The target was the acyl carrier protein of Actinoplanes, one of a family of small proteins that carry acyl chains during biosynthesis.

Target sequence: MTVPDTSQLLDDIRVALAEVMGDEVLLAVEITEDTRFDDDLALESIEFVALGEYLREKYGDRVDFARFIAGMELDEIMSLTVGRLVQYIAGTLATV

The design began as a 94-residue minibinder.

Starting sequence: DDDDEEFDELVELFLKFADDILEIVLEELKDDENREELKREFEEVKAQFKSEVDEIREGRGRRSYRRRRRRLRRLARKYFREFMKLFVEFRARA

Computed backbone of the complex, before any changes:
């Protein structure tokens, strides 16, 4: 299985966020690895869960947002960035 | 109608997410008493969430979908934090 590079993963997440939040998000916010889901995107819990389902359908059941956040402290979750999600997906897909 | 279906789908997706995290945390707990206590407390929090969701649903005839959706978002934020506090507490016992 070929693991998408960071640039491709970031593009995939931009598309996923547009699907979940509406296309306007891509016009309003430049989405980079430093972009914070809460502070920068105002992503609510419901939308975060929907993002997870979209990405699970795209990359398969190994990409699992429940596992992604289950080990995090509350402050880590509240300050979560797009870059950390990119690293999770890349690490998950690289593991055979 | 489509708005009611969307509302219900979001609720079910949120609950499935909480259930999935519960199963992961339960796998980490080795003590049967801690696992049973977590299950009980989780079901109490989930029941409270469902009760408040039902209150939102009771407003369907009197309130716009946009208002009900905004209330659901705030409720989900509140209960996501409650679930994660519970999970962190029990993971510390692992």
């Amino acid at each position: 299985m070929t693991v998408p590079d960071t640039s491709q993963l970031l593009d995939d997440i931009r598309v996923a966020l547009a699907e979940v939040m509406g296309d306007e998000v891509l016009l309003a916010v430049e989405i980079t690895e430093d972009t914070r889901f809460d502070d920068d995107l105002a992503l609510e819990s419901i939308e975060f869960v929907a993002l997870g389902e979209y990405l699970r359908e795209k990359y398969g059941d190994r990409v699992d947002f429940a596992r992604f956040i289950a080990g995090m402290e509350l402050d880590e979750i509240m300050s979560l960035t797009v870059g950390r999600l990119v690293q999770y997906i890349a690490g998950t897909l690289a593991t055979v | 109608d489509d708005d009611d279906e969307e509302f219900d789908e979001l609720v079910e997706l949120f609950l499935k997410f909480a259930d999935d995290i519960l199963e992961i945390v339960l796998e980490e707990l080795k003590d049967d008493e801690n696992r049973e206590e977590l299950k009980r407390e989780f079901e109490e929090v989930k029941a409270q969430f469902k009760s408040e969701v039902d209150e939102i649903r009771e407003g369907r005839g009197r309130r716009s979908y946009r208002r009900r959706r905004r209330r659901l978002r705030r409720l989900a934020r509140k209960y996501f934090r409650e679930f994660m506090k519970l999970f962190v507490e029990f993971r510390a016992r692992a």

The site was a largely helical surface of the target. Its hydrophobic residues included I46, V49, F65, A66, I69, A70, L74 and I77, with the acidic D38, E44, E47 and E53 nearby and a loop running from G71 to E73. The binder faced it with helices 1 and 3. Every structure and binding outcome here comes from computation, not experiment. All replacements were made in the binder, each variant starting from the best design so far.

## Variant 1

R77F/F80Y changed two residues in helix 3: R77 had formed a salt bridge with the target's E44, and F80 had rested against its S45, I69 and I77. The calculation strongly disfavored the variant. No reliable binding arrangement emerged. Losing a charge pair and pushing a hydroxyl toward hydrophobic residues could each have been costly.

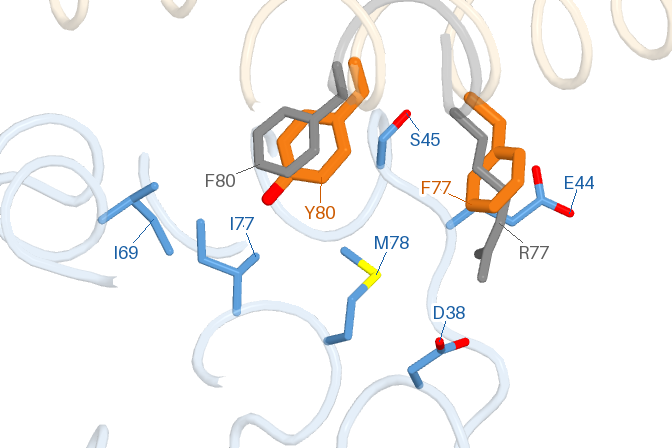
R77F/F80Y near the target's D38, E44, S45, I69 and I77, with old side chains gray, new ones orange and target residues blue. Dashes in these pictures mark polar contacts in a single prediction; only those that persist from model to model count as bonds in the text.

## Variant 2

In I21F/L72A, the helix 1 isoleucine had covered the target's A66, I69 and A70, while the helix 3 leucine had only grazed its I46. This pair ranked far lower. F21 kept the same partners and A72 remained marginal, but binder residues I24, R77 and R91 each lost an interaction. The larger ring may have nudged the helices out of position.

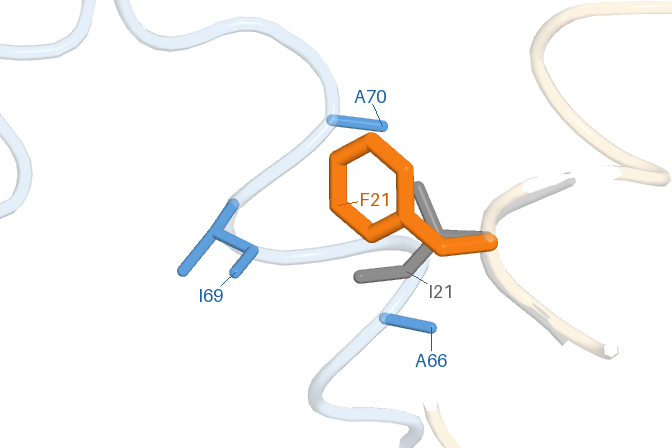
I21F beside the target's A66, I69 and A70.

## Variant 3

F17A/E27V/R73K replaced a helix 1 ring that spanned the target's V49, F65, A66 and I69, a glutamate that brushed its R67, and a helix 3 arginine that met its E44 and E47. The result ranked lower. K73 preserved the arginine's interactions and V27 made no lasting contact, while A17 reached only the target's V49. An emptied hydrophobic center was the likeliest cause, though it was not tested alone.

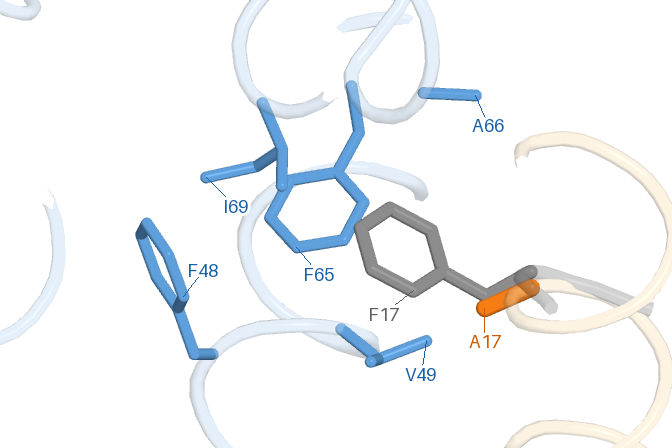
F17A facing the target's V49, F65, A66 and I69.

## Variant 4

L13I/D20V altered helix 1, where L13 had lain across the target's V49, A50 and E53, and D20 had skimmed its A66. The variant was heavily disfavored, and the model could not place it with confidence. Both new side chains branch at the beta carbon, which may have strained the helix or spoiled its fit.

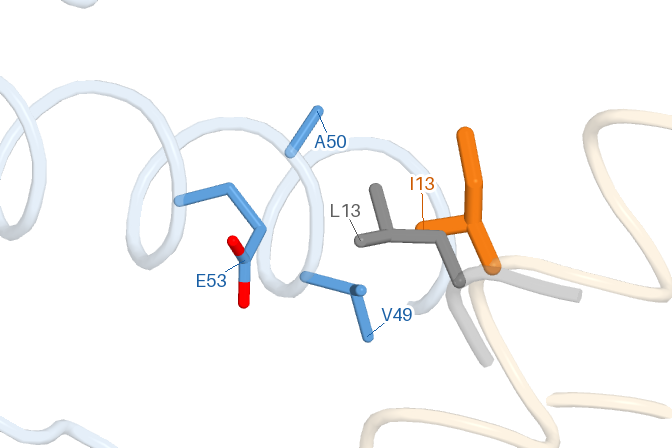
L13I next to the target's V49, A50 and E53.

## Variant 5

I21V/R77I/F80Y involved the binder's contacts with the target's A66, I69 and A70 (from I21), E44 (from R77), and S45, I69 and I77 (from F80). It ranked far below the best design so far. Again no dependable complex formed. As in variant 1, a hydrophobic residue at 77 accompanied tyrosine at 80, so their effects could not be separated.

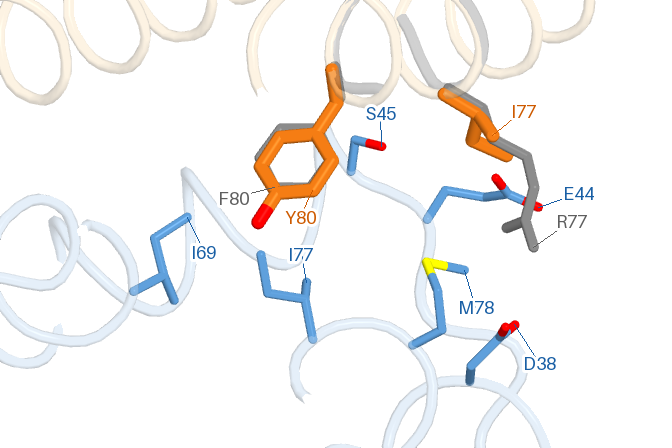
R77I/F80Y, laid onto the earlier design's pose, near the target's D38, E44, S45, I69 and I77.

## Variant 6

I21M/R91L changed the isoleucine over the target's A66, I69 and A70, and a late helix 3 arginine that hydrogen-bonded to the backbone of its G71. The calculation disfavored this by a wide margin. M21 no longer reached the target's A70, and L91 had no stable partner. A leucine side chain cannot donate a hydrogen bond, so the hold on the loop was probably weakened.

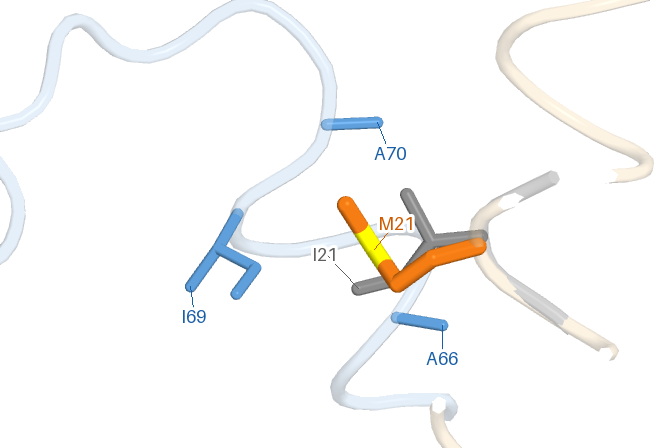
I21M against the target's A66, I69 and A70.

## Variant 7

L10A/E58G/V88I touched every helix. In helix 1, L10 had leaned on the target's I46; in helix 2, E58 had lain outside the interface; in helix 3, V88 had just reached the target's M72 and E73. The variant ranked higher and became the best design so far. I88 settled against the target's E73 and L74, A10 only grazed its I46, and G58 made no lasting contact. Added hydrophobic coverage near the loop may have helped, but no replacement was isolated.

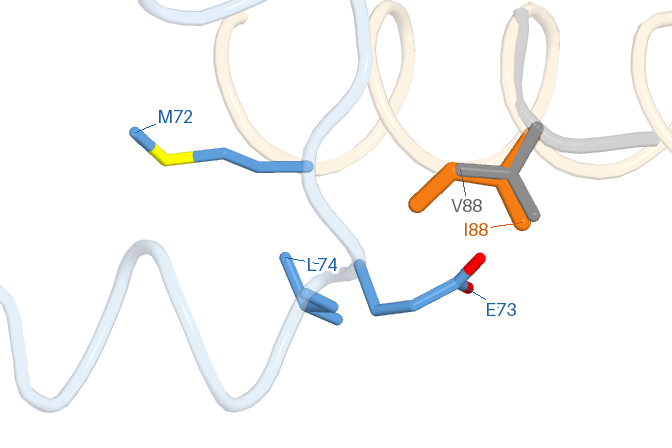
V88I beside the target's M72, E73 and L74.

## Variant 8

Next came M84V/R91T in helix 3. M84 had contacted the target's I69 and I77, and R91 by now bonded to the backbone of its G71 and M72 and paired with its E73. The ranking fell sharply. V84 traded the target's I69 for L74, and T91 lost hold of the loop. Both side chains were probably too short to do their predecessors' work.

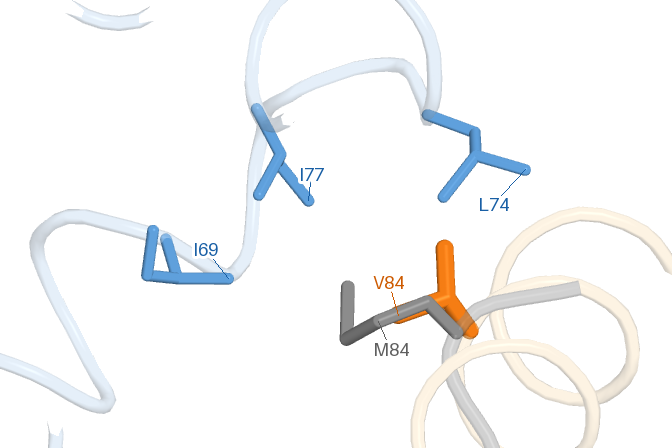
M84V among the target's I69, L74 and I77.

## Variant 9

F17K/I21L/R73Y replaced the ring over the target's V49, F65, A66 and I69, the isoleucine on its A66 and A70, and the arginine alongside its E44. This combination was strongly disfavored. Its position on the target was left uncertain. Placing a charged lysine in the hydrophobic center was the most plausible problem, although the other replacements may have contributed.

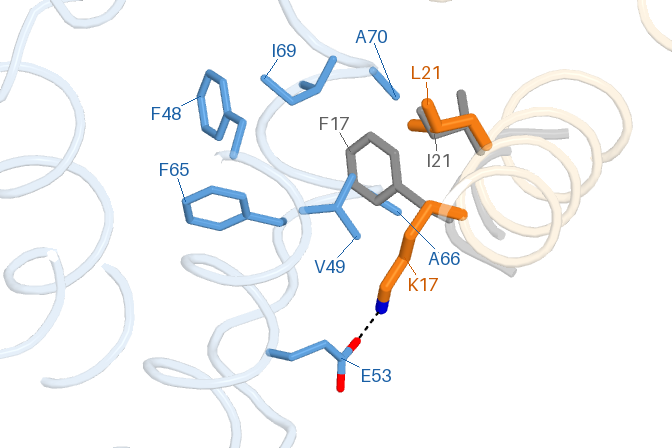
F17K/I21L facing the target's V49, F65, A66, I69 and A70.

## Variant 10

In A10Y/E27Q/R91N, the old alanine and glutamate had lightly touched the target's I46 and R67, respectively, and the arginine had held its G71–E73 loop. The variant ranked much lower. Y10 lay against the target's I46 and Q27 had no regular partner. N91 bonded to the backbone of the target's A70 but missed the loop, suggesting that hydrogen bonding without arginine's reach and charge was insufficient.

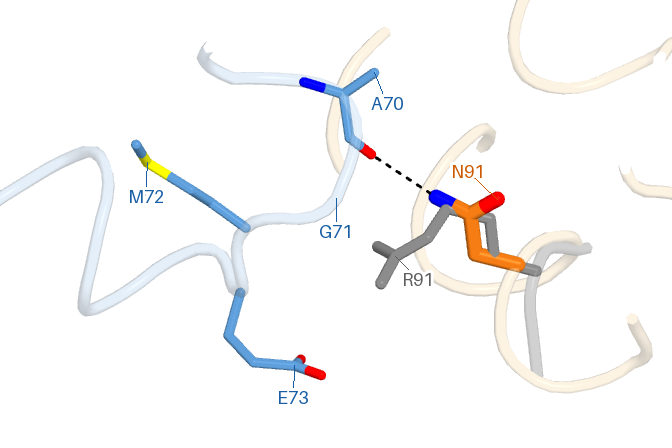
R91N near the target's A70, G71, M72 and E73.

## Variant 11

I21T/R91L exchanged the isoleucine on the target's A66 and A70 and the arginine bound to its loop. The calculation ranked it far lower and found no trustworthy placement. The chemistry was plausibly mismatched at both sites, with a hydroxyl facing methyl groups and a hydrocarbon facing backbone carbonyls.

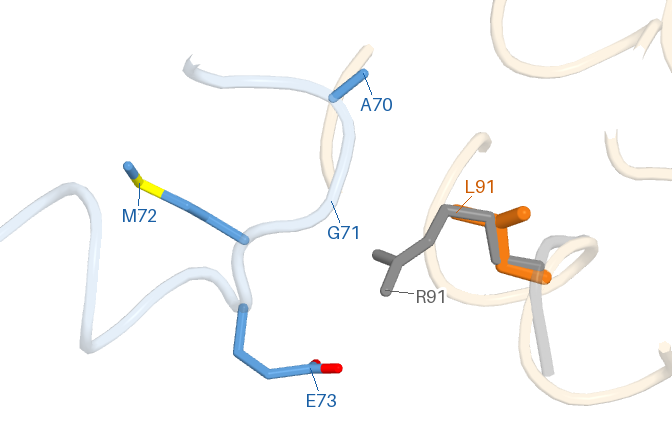
R91L, laid onto the earlier design's pose, near the target's A70, G71, M72 and E73.

## Variant 12

L72Y/F80T changed helix 3, where L72 now rested on the target's I46 and F80 on its S45 and I77. It was markedly disfavored. Y72 left the interface and T80 kept only faint contact. The binder's A76 also lost the target's I46, while its L13 moved from V49 to I46, suggesting that the helices had shifted without the large ring to support them.

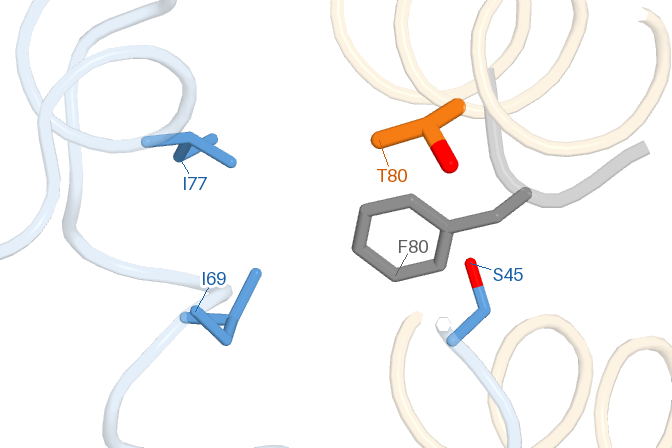
F80T near the target's S45, I69 and I77.

## Variant 13

I21M/L72Y replaced the residues lying on the target's A66 and A70 (I21) and on its I46 (L72). The pair ranked lower. M21 added the target's I69 and Y72 stayed on its I46, but the binder's R91 lost its hydrogen bond to the target's G71. That loss may have outweighed the extra hydrophobic contact, though the contacts gave no clear explanation.

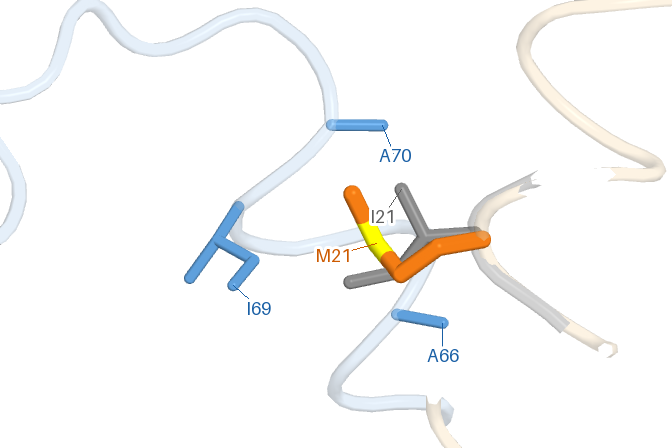
I21M over the target's A66, I69 and A70.

## Variant 14

R73H/A92H introduced histidines into helix 3, where R73 had lain against the target's E44 and A92 had made no consistent contact. The calculation favored this variant, which became the best design so far. H73 contacted the target's E44 and I46, and H92 hydrogen-bonded to its E73. Either histidine could have supplied the gain. The binder's R77 also paired with the target's D38, but that bridge had appeared in the disfavored variants 8 and 10 too.

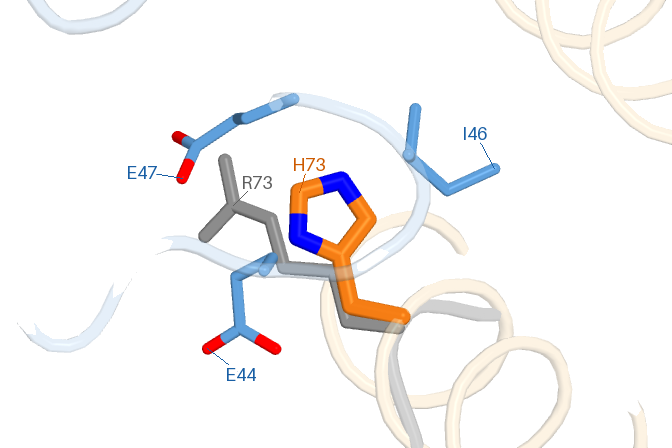
R73H beside the target's E44, I46 and E47.

## Variant 15

K16R/I24V/A76I changed a helix 1 lysine outside the interface, a helix 1 isoleucine on the target's A66, R67 and A70, and a helix 3 alanine on its I46. The ranking was essentially unchanged, and the variant was not kept. R16 stayed clear of the target, V24 gave up its A66, and I76 remained on its I46. Positions 24 and 76 appeared to allow some variation in size.

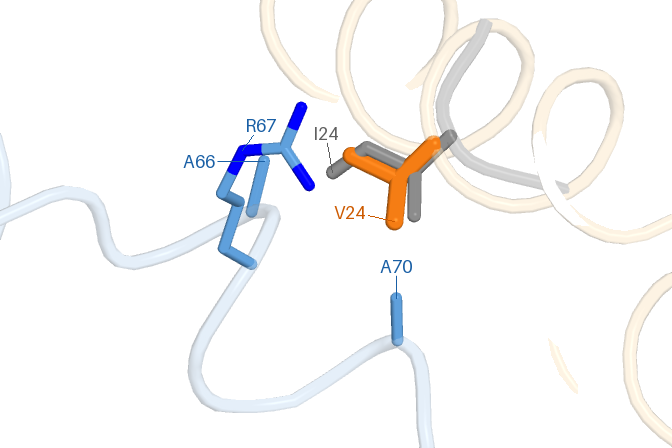
I24V near the target's A66, R67 and A70.

## Variant 16

I24V/Y65F shortened the same isoleucine on the target's A66, R67 and A70 and altered a helix 3 tyrosine with no persistent target contact. It ranked about level with the best design so far, which was retained. The binder's F65 remained off the interface, and V24 again let go of the target's A66, so that contact seemed dispensable.

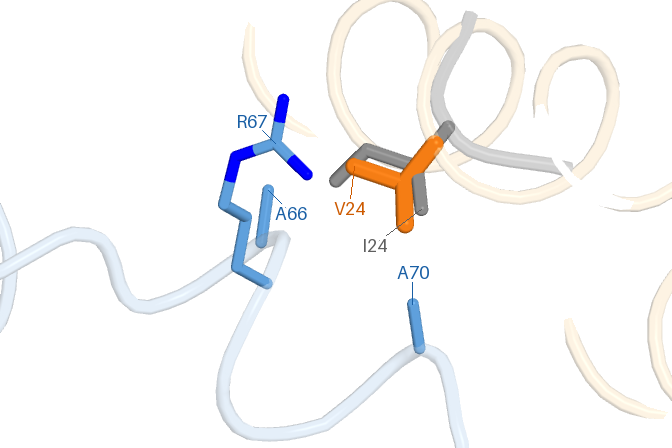
I24V alongside the target's A66, R67 and A70.

## Variant 17

In F14S/L72W/R77K, both F14 in helix 1 and L72 in helix 3 had pressed against the target's I46, while R77 had paired with its D38. The variant dropped far down the ranking. S14 and W72 only skimmed the target's I46, which the binder's H73 and A76 also lost, and K77 merely brushed its S45. The cluster around I46 had apparently come apart, and keeping a positive charge did not preserve the salt bridge.

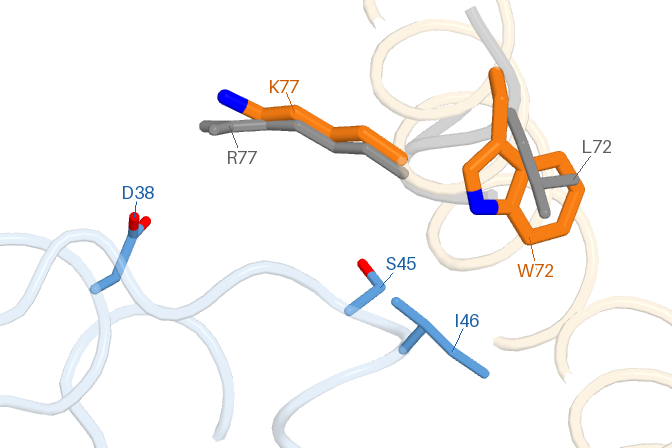
L72W/R77K near the target's D38, S45 and I46.

## Variant 18

L72I/R91L replaced the leucine on the target's I46 and the arginine that bonded to the backbone of its A70, G71 and M72 and paired with its E73. The calculation disfavored the change. I72 made only slight contact with the target's I46, and L91 with its A70. Losing the polar network probably mattered most, in line with the other replacements at 91.

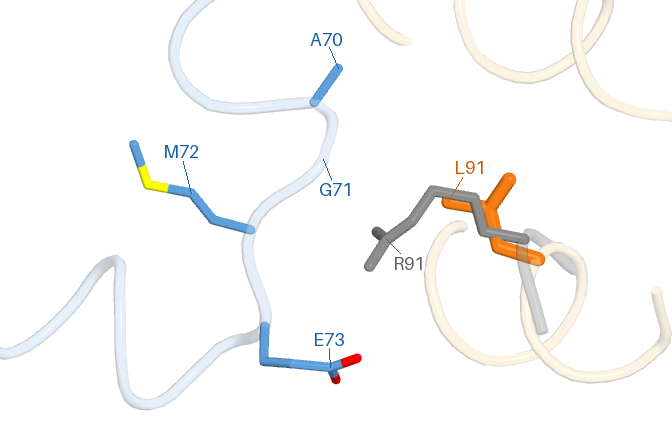
R91L beside the target's A70, G71, M72 and E73.

## Variant 19

R69K/I88V changed a helix 3 arginine that grazed the target's E47 and reversed the earlier replacement at 88, which contacted its E73 and L74. The variant ranked about the same and was not carried forward. K69 had no lasting partner, and V88 kept only the target's E73. This cast doubt on V88I as the main source of the gain in variant 7.

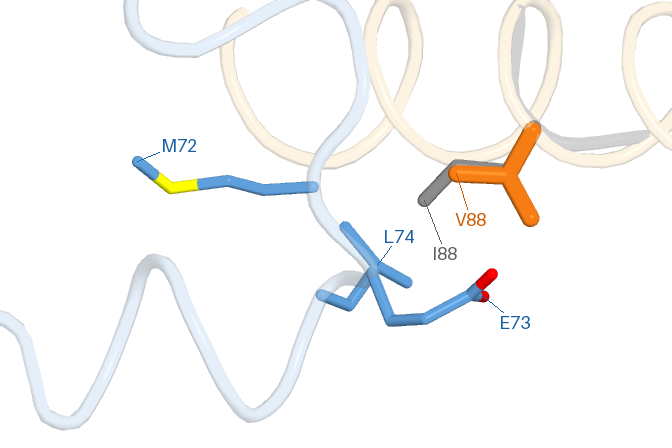
I88V next to the target's M72, E73 and L74.

## The final design

Variant 14 was the best overall, carrying L10A/E58G/R73H/V88I/A92H. It ranked far higher than the start, with a confidently predicted interface.

Final sequence: DDDDEEFDEAVELFLKFADDILEIVLEELKDDENREELKREFEEVKAQFKSEVDEIRGGRGRRSYRRRRRRLHRLARKYFREFMKLFIEFRHRA

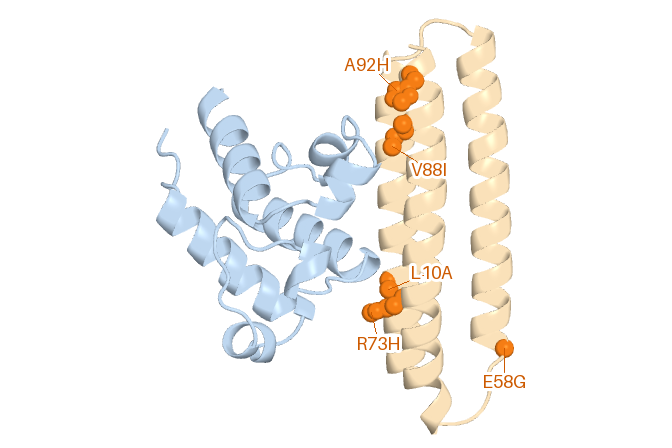
The whole final complex, with the target pale blue, the binder pale orange and side chains that differ from the start as orange spheres.

Because every variant combined replacements, the preferences at single positions remained inferences. The predictions favored a hydrophobic core with the binder's F17 over the target's F48, V49, F65, A66 and I69, flanked by the binder's L13 and I21. On helix 3, they favored F80 and M84 against the target's I69 and I77. Around the target's I46, they favored keeping the binder's F14 and L72, with histidine at 73.

At the edges, the predictions favored long, positively charged side chains: R77 toward the target's D38 or E44, and R91 toward its G71–E73 loop, with H92 adding a hydrogen bond to the target's E73. Binder positions 24 and 88 accepted valine or isoleucine, and 76 accepted alanine or isoleucine.

The predictions argued against a small or charged residue at binder position 17, a hydroxyl at 80, and aromatic bulk at 72. Every variant that replaced I21, R77 or R91 ranked lower, even when the replacement was chemically similar.